# Designing a minibinder against Hibiscus MLP protein 28

The target is MLP protein 28 from Hibiscus.

Target sequence: MSSLIGTLEADVEISASADKFFGVMCTAPFKLTTIVPDIVKSCDLLDGLWGALGAITQWTYVFGGVTQTVVLAITSVNPFTKSVTYGLIKGDLSTEFSTFAVKINADQKLVGTTVHLTFTYVKLTDNVSTPQALLDLGVEVIKALGAYLTYAYNAV

Starting binder: DDEEELEEELAKKMKKMKKAAYKVLGLNDDGGEYSPEEQSKRLFKFYKAIMEVNEVLDAVEKAKKQ

Here is the predicted structure of the unmutated complex.
């Protein structure tokens, strides 16, 4: 039996700046409940400070028509590269994965931003599917936030 | 092989980090309130566990990009 460890990546092009995108995903992710309310139902701070290393956050989101709950800790923040990593502490994902980490990196371009979304995980068993559908959901959230930041801010 | 070693190390470090997070949140204690000194010890252990997870996550990311 070989490796249960894996990674998945997606690159998403958005028109908004990397600073604005990173500001929400790192320091103010609770805003997603109003920006992407069909997917992100809650995001609460259980311990620490928003956007700080070691912050423990609880998320509820809709996946496959079912509300899921996870507790994630911020395990890495780099404000210069605009990268944040959330690591799984507990929740519904723990029924399939012993390890799950979500890295979000906002790479500023001349026009717009490339958002790099990376999953790193260890499956509990070989029967666990590669989490492509969850990655696709993450891409939907990134696109919705990007659109909000482009159109809501530019409406001023 | 390198992937099996990384898998074992990541699982080990993540398990340590989860346990430290539970202690910070008070989830596994009989307990109640911690003294300020005890809270500081729990936070220090948590941050140390986080740094160890980050080292392995960086190694996994680099290995997977080959």
């Amino acid at each position: 039996m070989s490796s249960l460890i894996g990674t998945l990546e997606a690159d998403v092009e958005i028109s908004a700046s990397a600073d604005k995108f990173f500001g929400v995903m790192c320091t103010a992710p609770f805003k997603l409940t109003t920006i992407v309310p069909d997917i992100v139902k809650s995001c609460d701070l259980l311990d620490g400070l928003w956007g700080a290393l070691g912050a423990i956050t609880q998320w509820t989101y809709v996946f496959g028509g079912v509300t899921q709950t996870v507790v994630l800790a911020i395990t890495s923040v780099n404000p210069f590269t605009k990268s944040v990593t959330y690591g799984l502490i507990k929740g519904d994902l723990s029924t399939e994965f012993s390890t799950f980490a979500v890295k979000i990196n906002a790479d500023q371009k001349l026009v717009g931003t490339t958002v790099h979304l990376t999953f790193t995980y260890v499956k509990l068993t070989d029967n666990v599917s590669t989490p492509q559908a969850l990655l696709d959901l993450g891409v939907e959230v990134i696109k919705a936030l990007g659109a909000y930041l482009t159109y809501a801010y530019n409406a001023v | 092989d390198d992937e099996e070693e990384l898998e074992e190390e990541l699982a080990k470090k993540m398990k340590k980090m989860k346990k430290a997070a539970y202690k910070v949140l008070g989830l596994n204690d009989d307990g109640g309130e911690y003294s300020p000194e005890e809270q500081s010890k729990r936070l220090f252990k948590f941050y140390k566990a986080i740094m160890e997870v980050n080292e392995v996550l960086d190694a996994v990311e680099k290995a997977k990009k080959q």

All structures and binding effects here are model predictions, and experiments might show something different.

## Helix contacts around target Thr75 and Ile89

The first mutant changes binder asparagine 54 to glutamine, which is predicted to boost binding. Asn54, in helix 2, rests on target Thr75 and hydrogen bonds to its backbone. Gln54 also packs and hydrogen bonds there, and its extra methylene probably explains why it reaches target Ser76 too. This mutant becomes the working design.

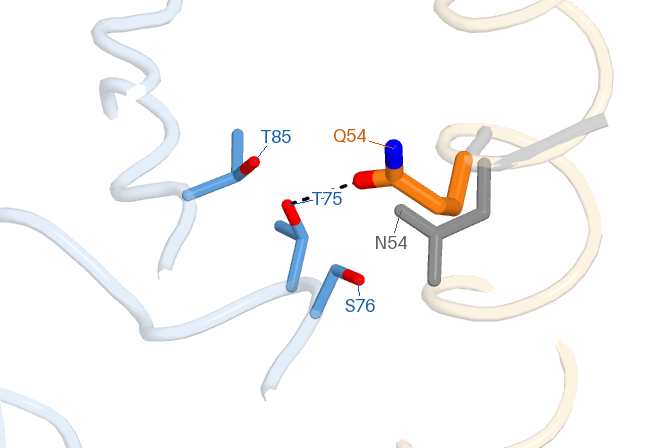
Asparagine 54 to glutamine, with the old side chain gray, the new one orange and target Thr75, Ser76 and Thr85 blue. Only one of the repeated predictions is pictured each time, with dashes for its possible hydrogen bonds; a bond that most other predictions lack is treated as absent in the text.

Changing glutamate 7 to asparagine, alanine 21 to isoleucine and tyrosine 47 to aspartate yields a far looser predicted binder. In the working design, Glu7 lies against target Leu4, Ile5 and Val122, Ala21 meets target Ile89, and Tyr47 grazes target Leu53 and Gly54. The mutant cannot be placed reliably, so crowding by the larger Ile21 is only one possible cause.

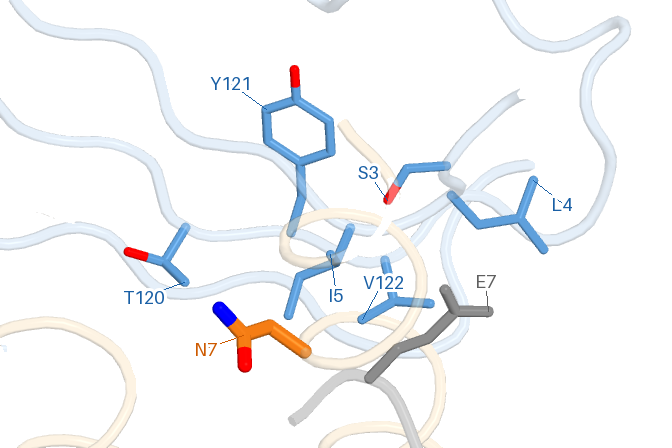
Glutamate 7 to asparagine, overlaid on the earlier pose near target Leu4, Ile5 and Val122.

In the model, methionine 14 to glutamate, leucine 25 to alanine and phenylalanine 46 to tyrosine appear to leave the binder much worse at binding. Met14 normally covers target Thr99, while Leu25 and Phe46 meet target Ile56 from different helices. No dependable complex emerges, perhaps because the replacements trim nonpolar surface and add polar groups where the proteins pack.

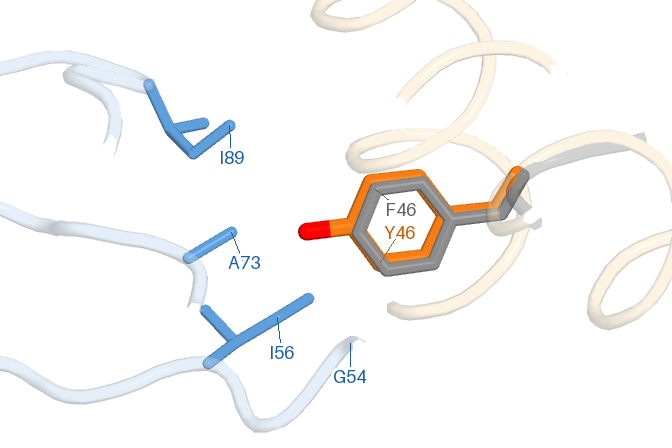
Phenylalanine 46 to tyrosine, overlaid on the earlier pose near target Gly54 and Ile56.

## The ends of the interface, at target Ile5 and Asp47

Given alanine 11 to valine, asparagine 28 to lysine and alanine 63 to tyrosine, predicted binding rises. In helix 1, Ala11 only brushes target Thr99, whereas the larger Val11 makes a nonpolar contact with target Val122. Lys28 forms a salt bridge with target Asp47, where Asn28 had no lasting partner. Position 63 stays clear of the target. No single replacement can be credited, and all three join the working design.

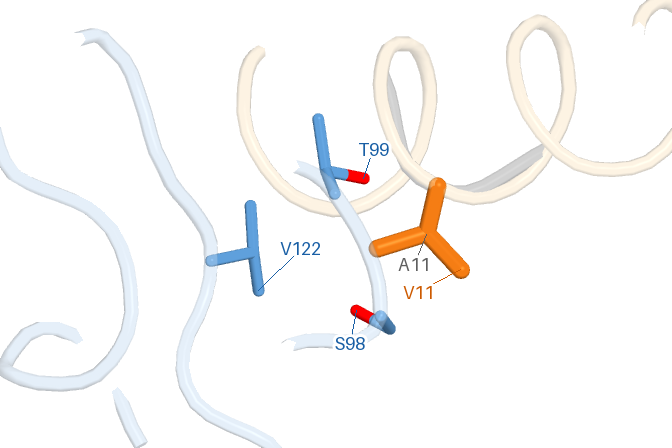
Alanine 11 to valine, with target Ser98, Thr99 and Val122.

The mutant with glutamate 3 to lysine, lysine 23 to isoleucine and valine 60 to isoleucine is computed to bind less strongly than the working design. Lys3 keeps the contact with target Ile5 and adds target Ser3, Ile60 sits on target Ile5 and Thr120 as Val60 does, and position 23 remains outside the interface. Binder Gln54 loses some packing while Glu7 gains hydrogen bonds, so the contacts offer no clear explanation.

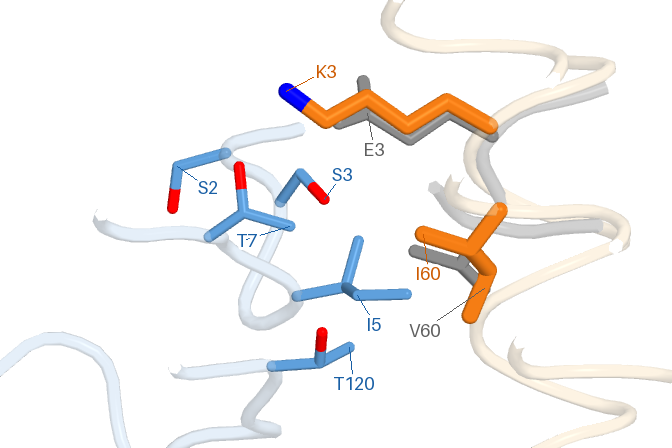
Valine 60 to isoleucine and glutamate 3 to lysine, with target Ser3, Ile5 and Thr120.

For glutamate 3 to lysine, glutamate 33 to asparagine and isoleucine 50 to valine, the computed verdict is strongly detrimental, with no trustworthy placement. Binder Glu33 is a loop residue without a steady partner, and the previous mutant still docks with Lys3. Suspicion therefore falls on shortening Ile50, which spans target Leu53 and Thr75, though that replacement is not tested alone.

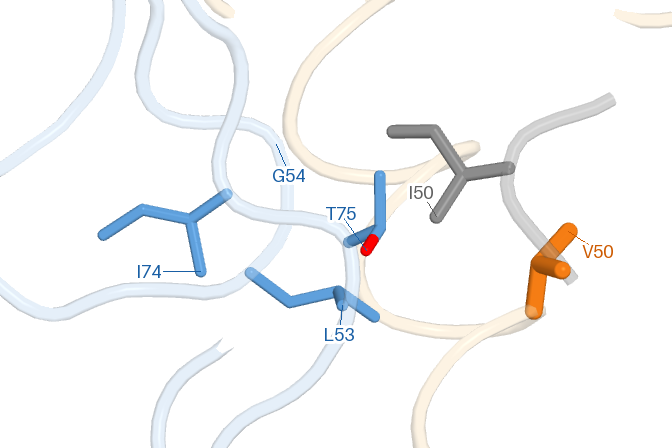
Isoleucine 50 to valine, overlaid on the earlier pose near target Leu53 and Thr75.

Swapped into the working design, lysine 28 to arginine hardly alters predicted binding. Arginine keeps the positive charge but loses the salt bridge to target Asp47, which suggests that this bridge contributes little. Lys28 stays.

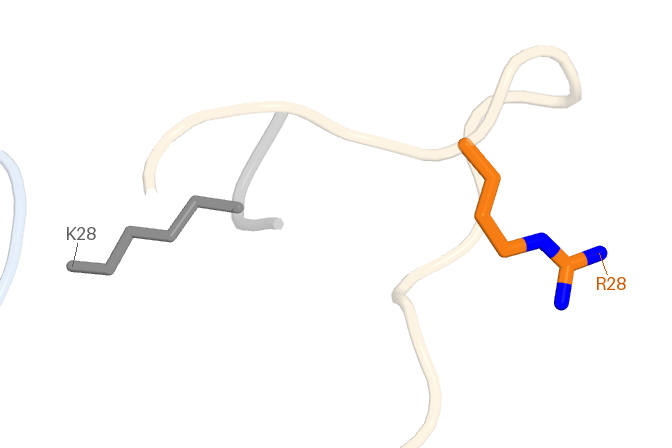
Lysine 28 to arginine, with the old binder overlaid on the new pose and no target residue near enough to draw.

## Helix 1 along target Thr99 and Ile89

Methionine 14 to serine yields a binder predicted to be about equivalent to the working design. Serine still touches target Thr99, while binder Leu10 gains target Val122 and binder Met17 leaves target Thr75. A long nonpolar side chain seems unnecessary here, but with nothing gained, Met14 is kept.

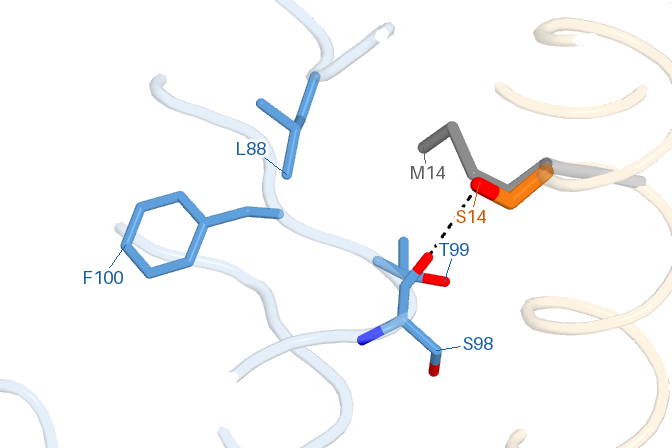
Methionine 14 to serine, with target Leu88, Ser98 and Thr99.

Lysine 18 to glutamine, tyrosine 47 to phenylalanine and lysine 64 to valine appear to leave the modelled binder no better or worse. Gln18 still lies on target Ile89, and its backbone hydrogen bond partner moves from target Ser98 to Leu88. Phe47 keeps the contact with target Leu53, while the shorter Val64 nearly loses target Thr7. None is carried forward.

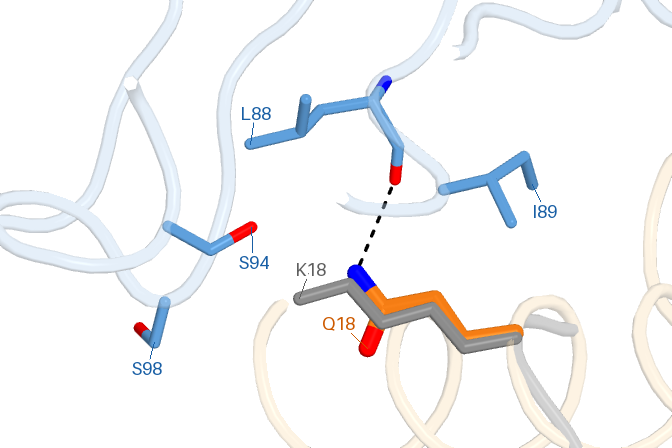
Lysine 18 to glutamine, with target Leu88, Ile89 and Ser98.

With lysine 18 to leucine, phenylalanine 46 to aspartate and lysine 65 to arginine, predicted binding drops sharply and no reliable complex is found. Leucine cannot make Lys18's hydrogen bond to the target backbone, and aspartate would put a charge where Phe46 covers target Gly54 and Ile56. Either seems a likelier cause than replacing Lys65, which only skims target Glu9.

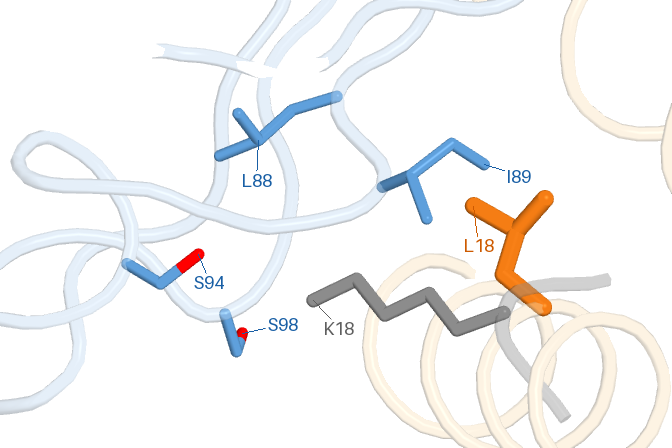
Lysine 18 to leucine, overlaid on the earlier pose near target Ile89 and Ser98.

The mutant carrying glutamate 9 to lysine, valine 11 to threonine and lysine 18 to arginine is expected to bind far less strongly. The binder's Glu9 has no lasting target contact. Thr11 would bring a hydroxyl to nonpolar target Val122, and arginine's broad tip may fit poorly by target Ile89 and Ser98. Without a dependable structure, both ideas remain guesses.

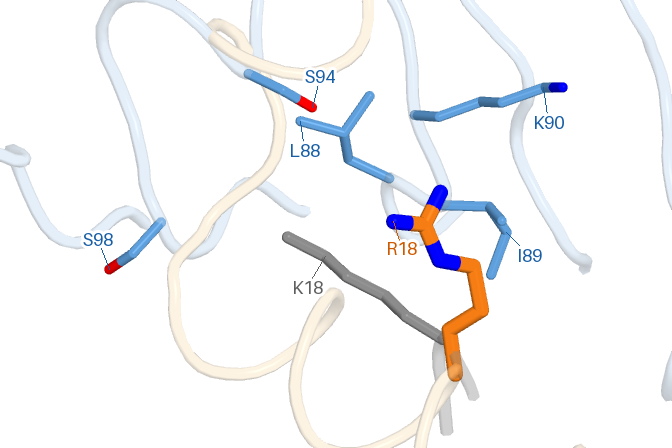
Lysine 18 to arginine, overlaid on the earlier pose near target Ile89, Lys90 and Ser98.

## Helix 2 along target Glu9, Ala101 and Thr120

Lysine 65 to histidine is computed to be inconsequential. Histidine turns a glancing contact with target Glu9 into a hydrogen bond, while binder Lys28 and Gln54 lose packing on target Asp47 and Thr75, respectively. A bond at the end of the helix may be too exposed to water to add much, and Lys65 stays.

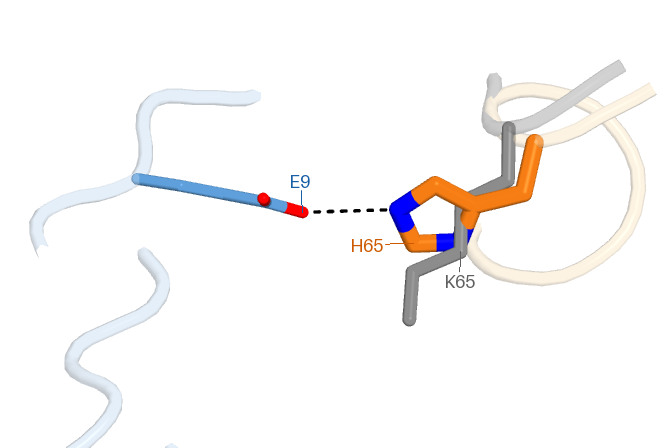
Lysine 65 to histidine, with target Glu9.

Introducing glutamate 4 to tyrosine, glutamine 54 to arginine and leucine 57 to glutamine severely impairs predicted binding, leaving the binder's position uncertain. Glu4 has no steady partner, but Gln54 fits against target Thr75 and Ser76, and Leu57 covers target Ala101 and Thr120. A bulky charge at 54 or a polar amide at 57 could spoil that fit.

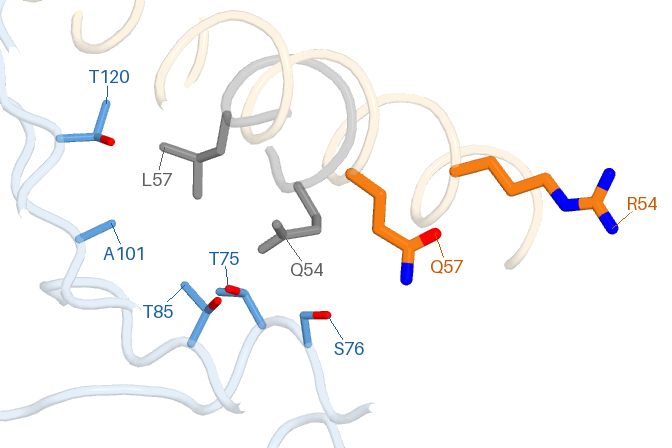
Glutamine 54 to arginine and leucine 57 to glutamine, overlaid on the earlier pose near target Thr75, Ser76, Ala101 and Thr120.

## The target's Ile56 patch and amino terminus

Glutamate 7 to tyrosine, leucine 25 to tryptophan and phenylalanine 46 to threonine yield a much looser binder in the model, with no credible docking. Tryptophan may be too large for Leu25's place on target Leu46 and Ile56, and threonine too small to replace the Phe46 ring. Tyr7 would also add bulk beside target Ile5 and Val122.

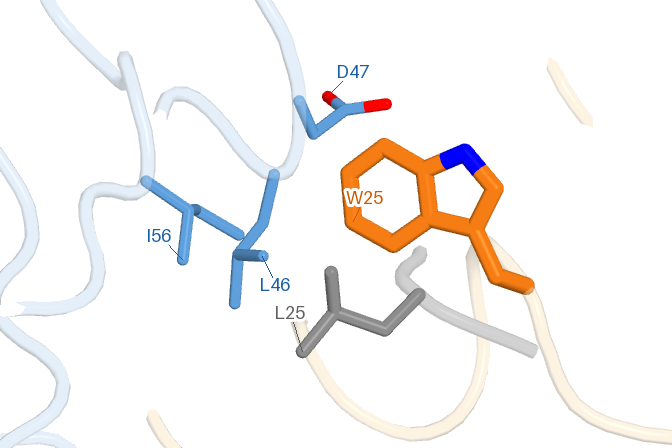
Leucine 25 to tryptophan, overlaid on the earlier pose near target Leu46, Asp47 and Ile56.

Glutamate 7 to lysine appears to make the modelled binder neither better nor worse. Both side chains lie on target Ile5 and Val122, so their carbon stems probably matter more than their charge. Binder Lys64 gains a hydrogen bond to the backbone of target Ile5 without evident benefit, and Glu7 is retained.

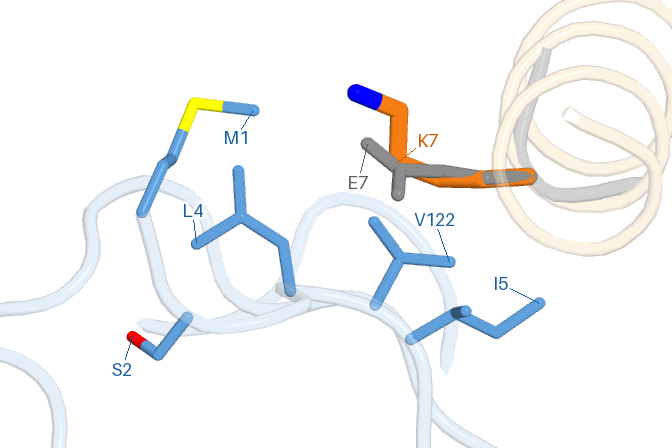
Glutamate 7 to lysine, with target Leu4, Ile5 and Val122.

Given glutamate 3 to valine, phenylalanine 46 to glutamine and tyrosine 47 to phenylalanine, predicted binding drops. Val3 scarcely reaches target Ile5, and Gln46 trades packing on target Gly54 and Ile56 for a hydrogen bond to the Gly54 backbone. Phe47, tolerated in an earlier mutant, still meets target Leu53. The lost packing plausibly outweighs the new hydrogen bonds, including those from binder Glu7 and Tyr22.

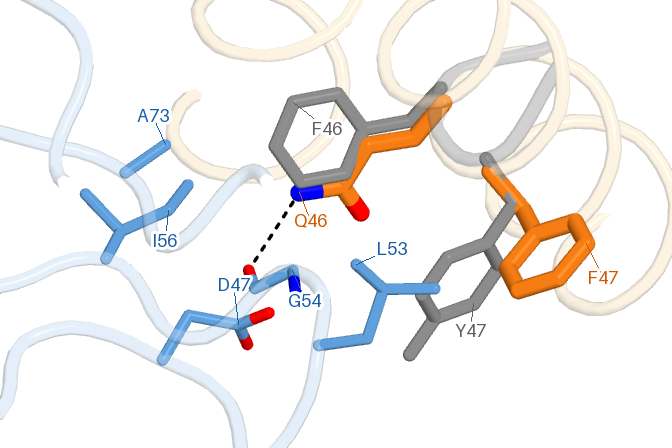
Phenylalanine 46 to glutamine and tyrosine 47 to phenylalanine, with target Leu53, Gly54 and Ile56.

The mutant with leucine 10 to asparagine, lysine 28 to asparagine and phenylalanine 46 to histidine is predicted to bind far less strongly, and its placement is unreliable. Since Lys28's bridge to target Asp47 seems dispensable, the likelier cause is added polarity where Leu10 meets target Thr99 or where Phe46 meets target Ile56.

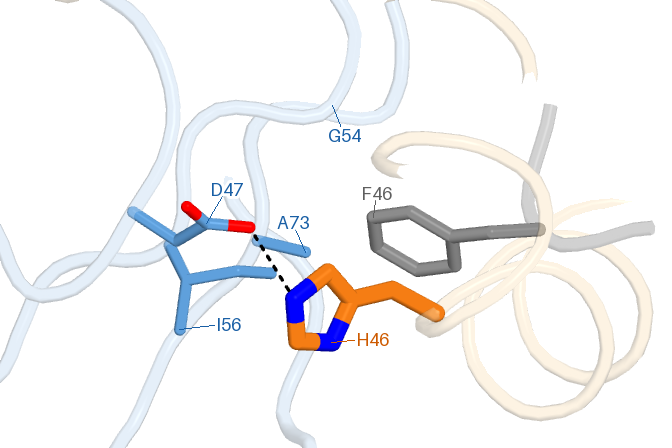
Phenylalanine 46 to histidine, with target Gly54, Ile56 and Ala73.

For glutamate 4 to arginine, the computed effect is negligible. Neither side chain holds a contact with the target, which fits the indifference to charge reversal, and Glu4 stays.

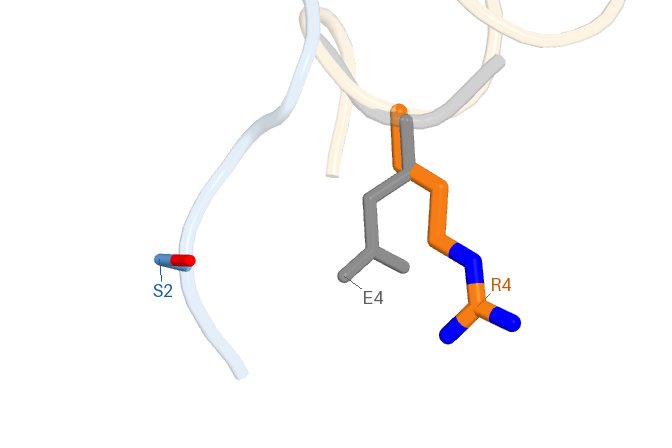
Glutamate 4 to arginine, with target Ser2.

## The whole interface

The best design carries alanine 11 to valine, asparagine 28 to lysine, asparagine 54 to glutamine and alanine 63 to tyrosine. It is predicted to bind better than the starting binder, with a confidently modelled interface.

Final binder: DDEEELEEELVKKMKKMKKAAYKVLGLKDDGGEYSPEEQSKRLFKFYKAIMEVQEVLDAVEKYKKQ

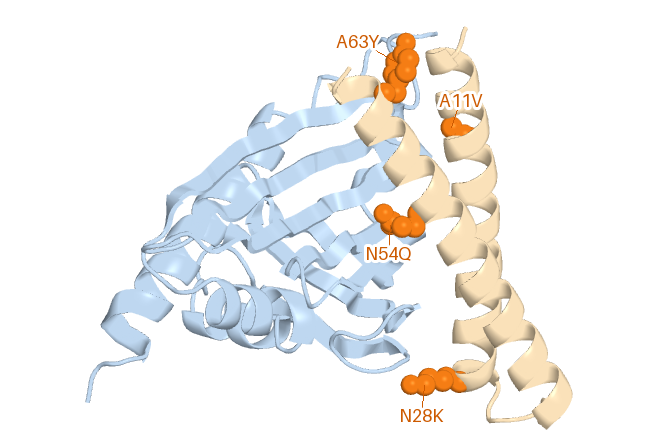
The final complex, with the target pale blue, the binder pale orange and the side chains that differ from the start as orange spheres.

The predictions favor two helices that lay mostly nonpolar side chains across the target's strands. Binder Leu25 and Phe46 cover target Ile56, Ile50 spans target Leu53 and Thr75, Leu57 and Val60 share target Thr120, and Leu10, Val11 and the small Ala21 meet target Thr99, Val122 and Ile89, respectively. Among polar positions, glutamine at 54 is the only replacement that helps when tested alone, and position 18 seems to suit a slender hydrogen bond donor such as lysine or glutamine.

Binder Glu61 pairs with target Lys103, though its importance is untested, and positions 4, 7, 14, 28 and 65 each tolerate the single replacement tried. The predictions disfavor mutants that add polarity or change size at positions 25, 46, 50 and 57, and every mutant lacking Phe46 fares worse, although all of these carry other replacements too. Extra hydrogen bonds appear to be a poor trade for that close nonpolar packing.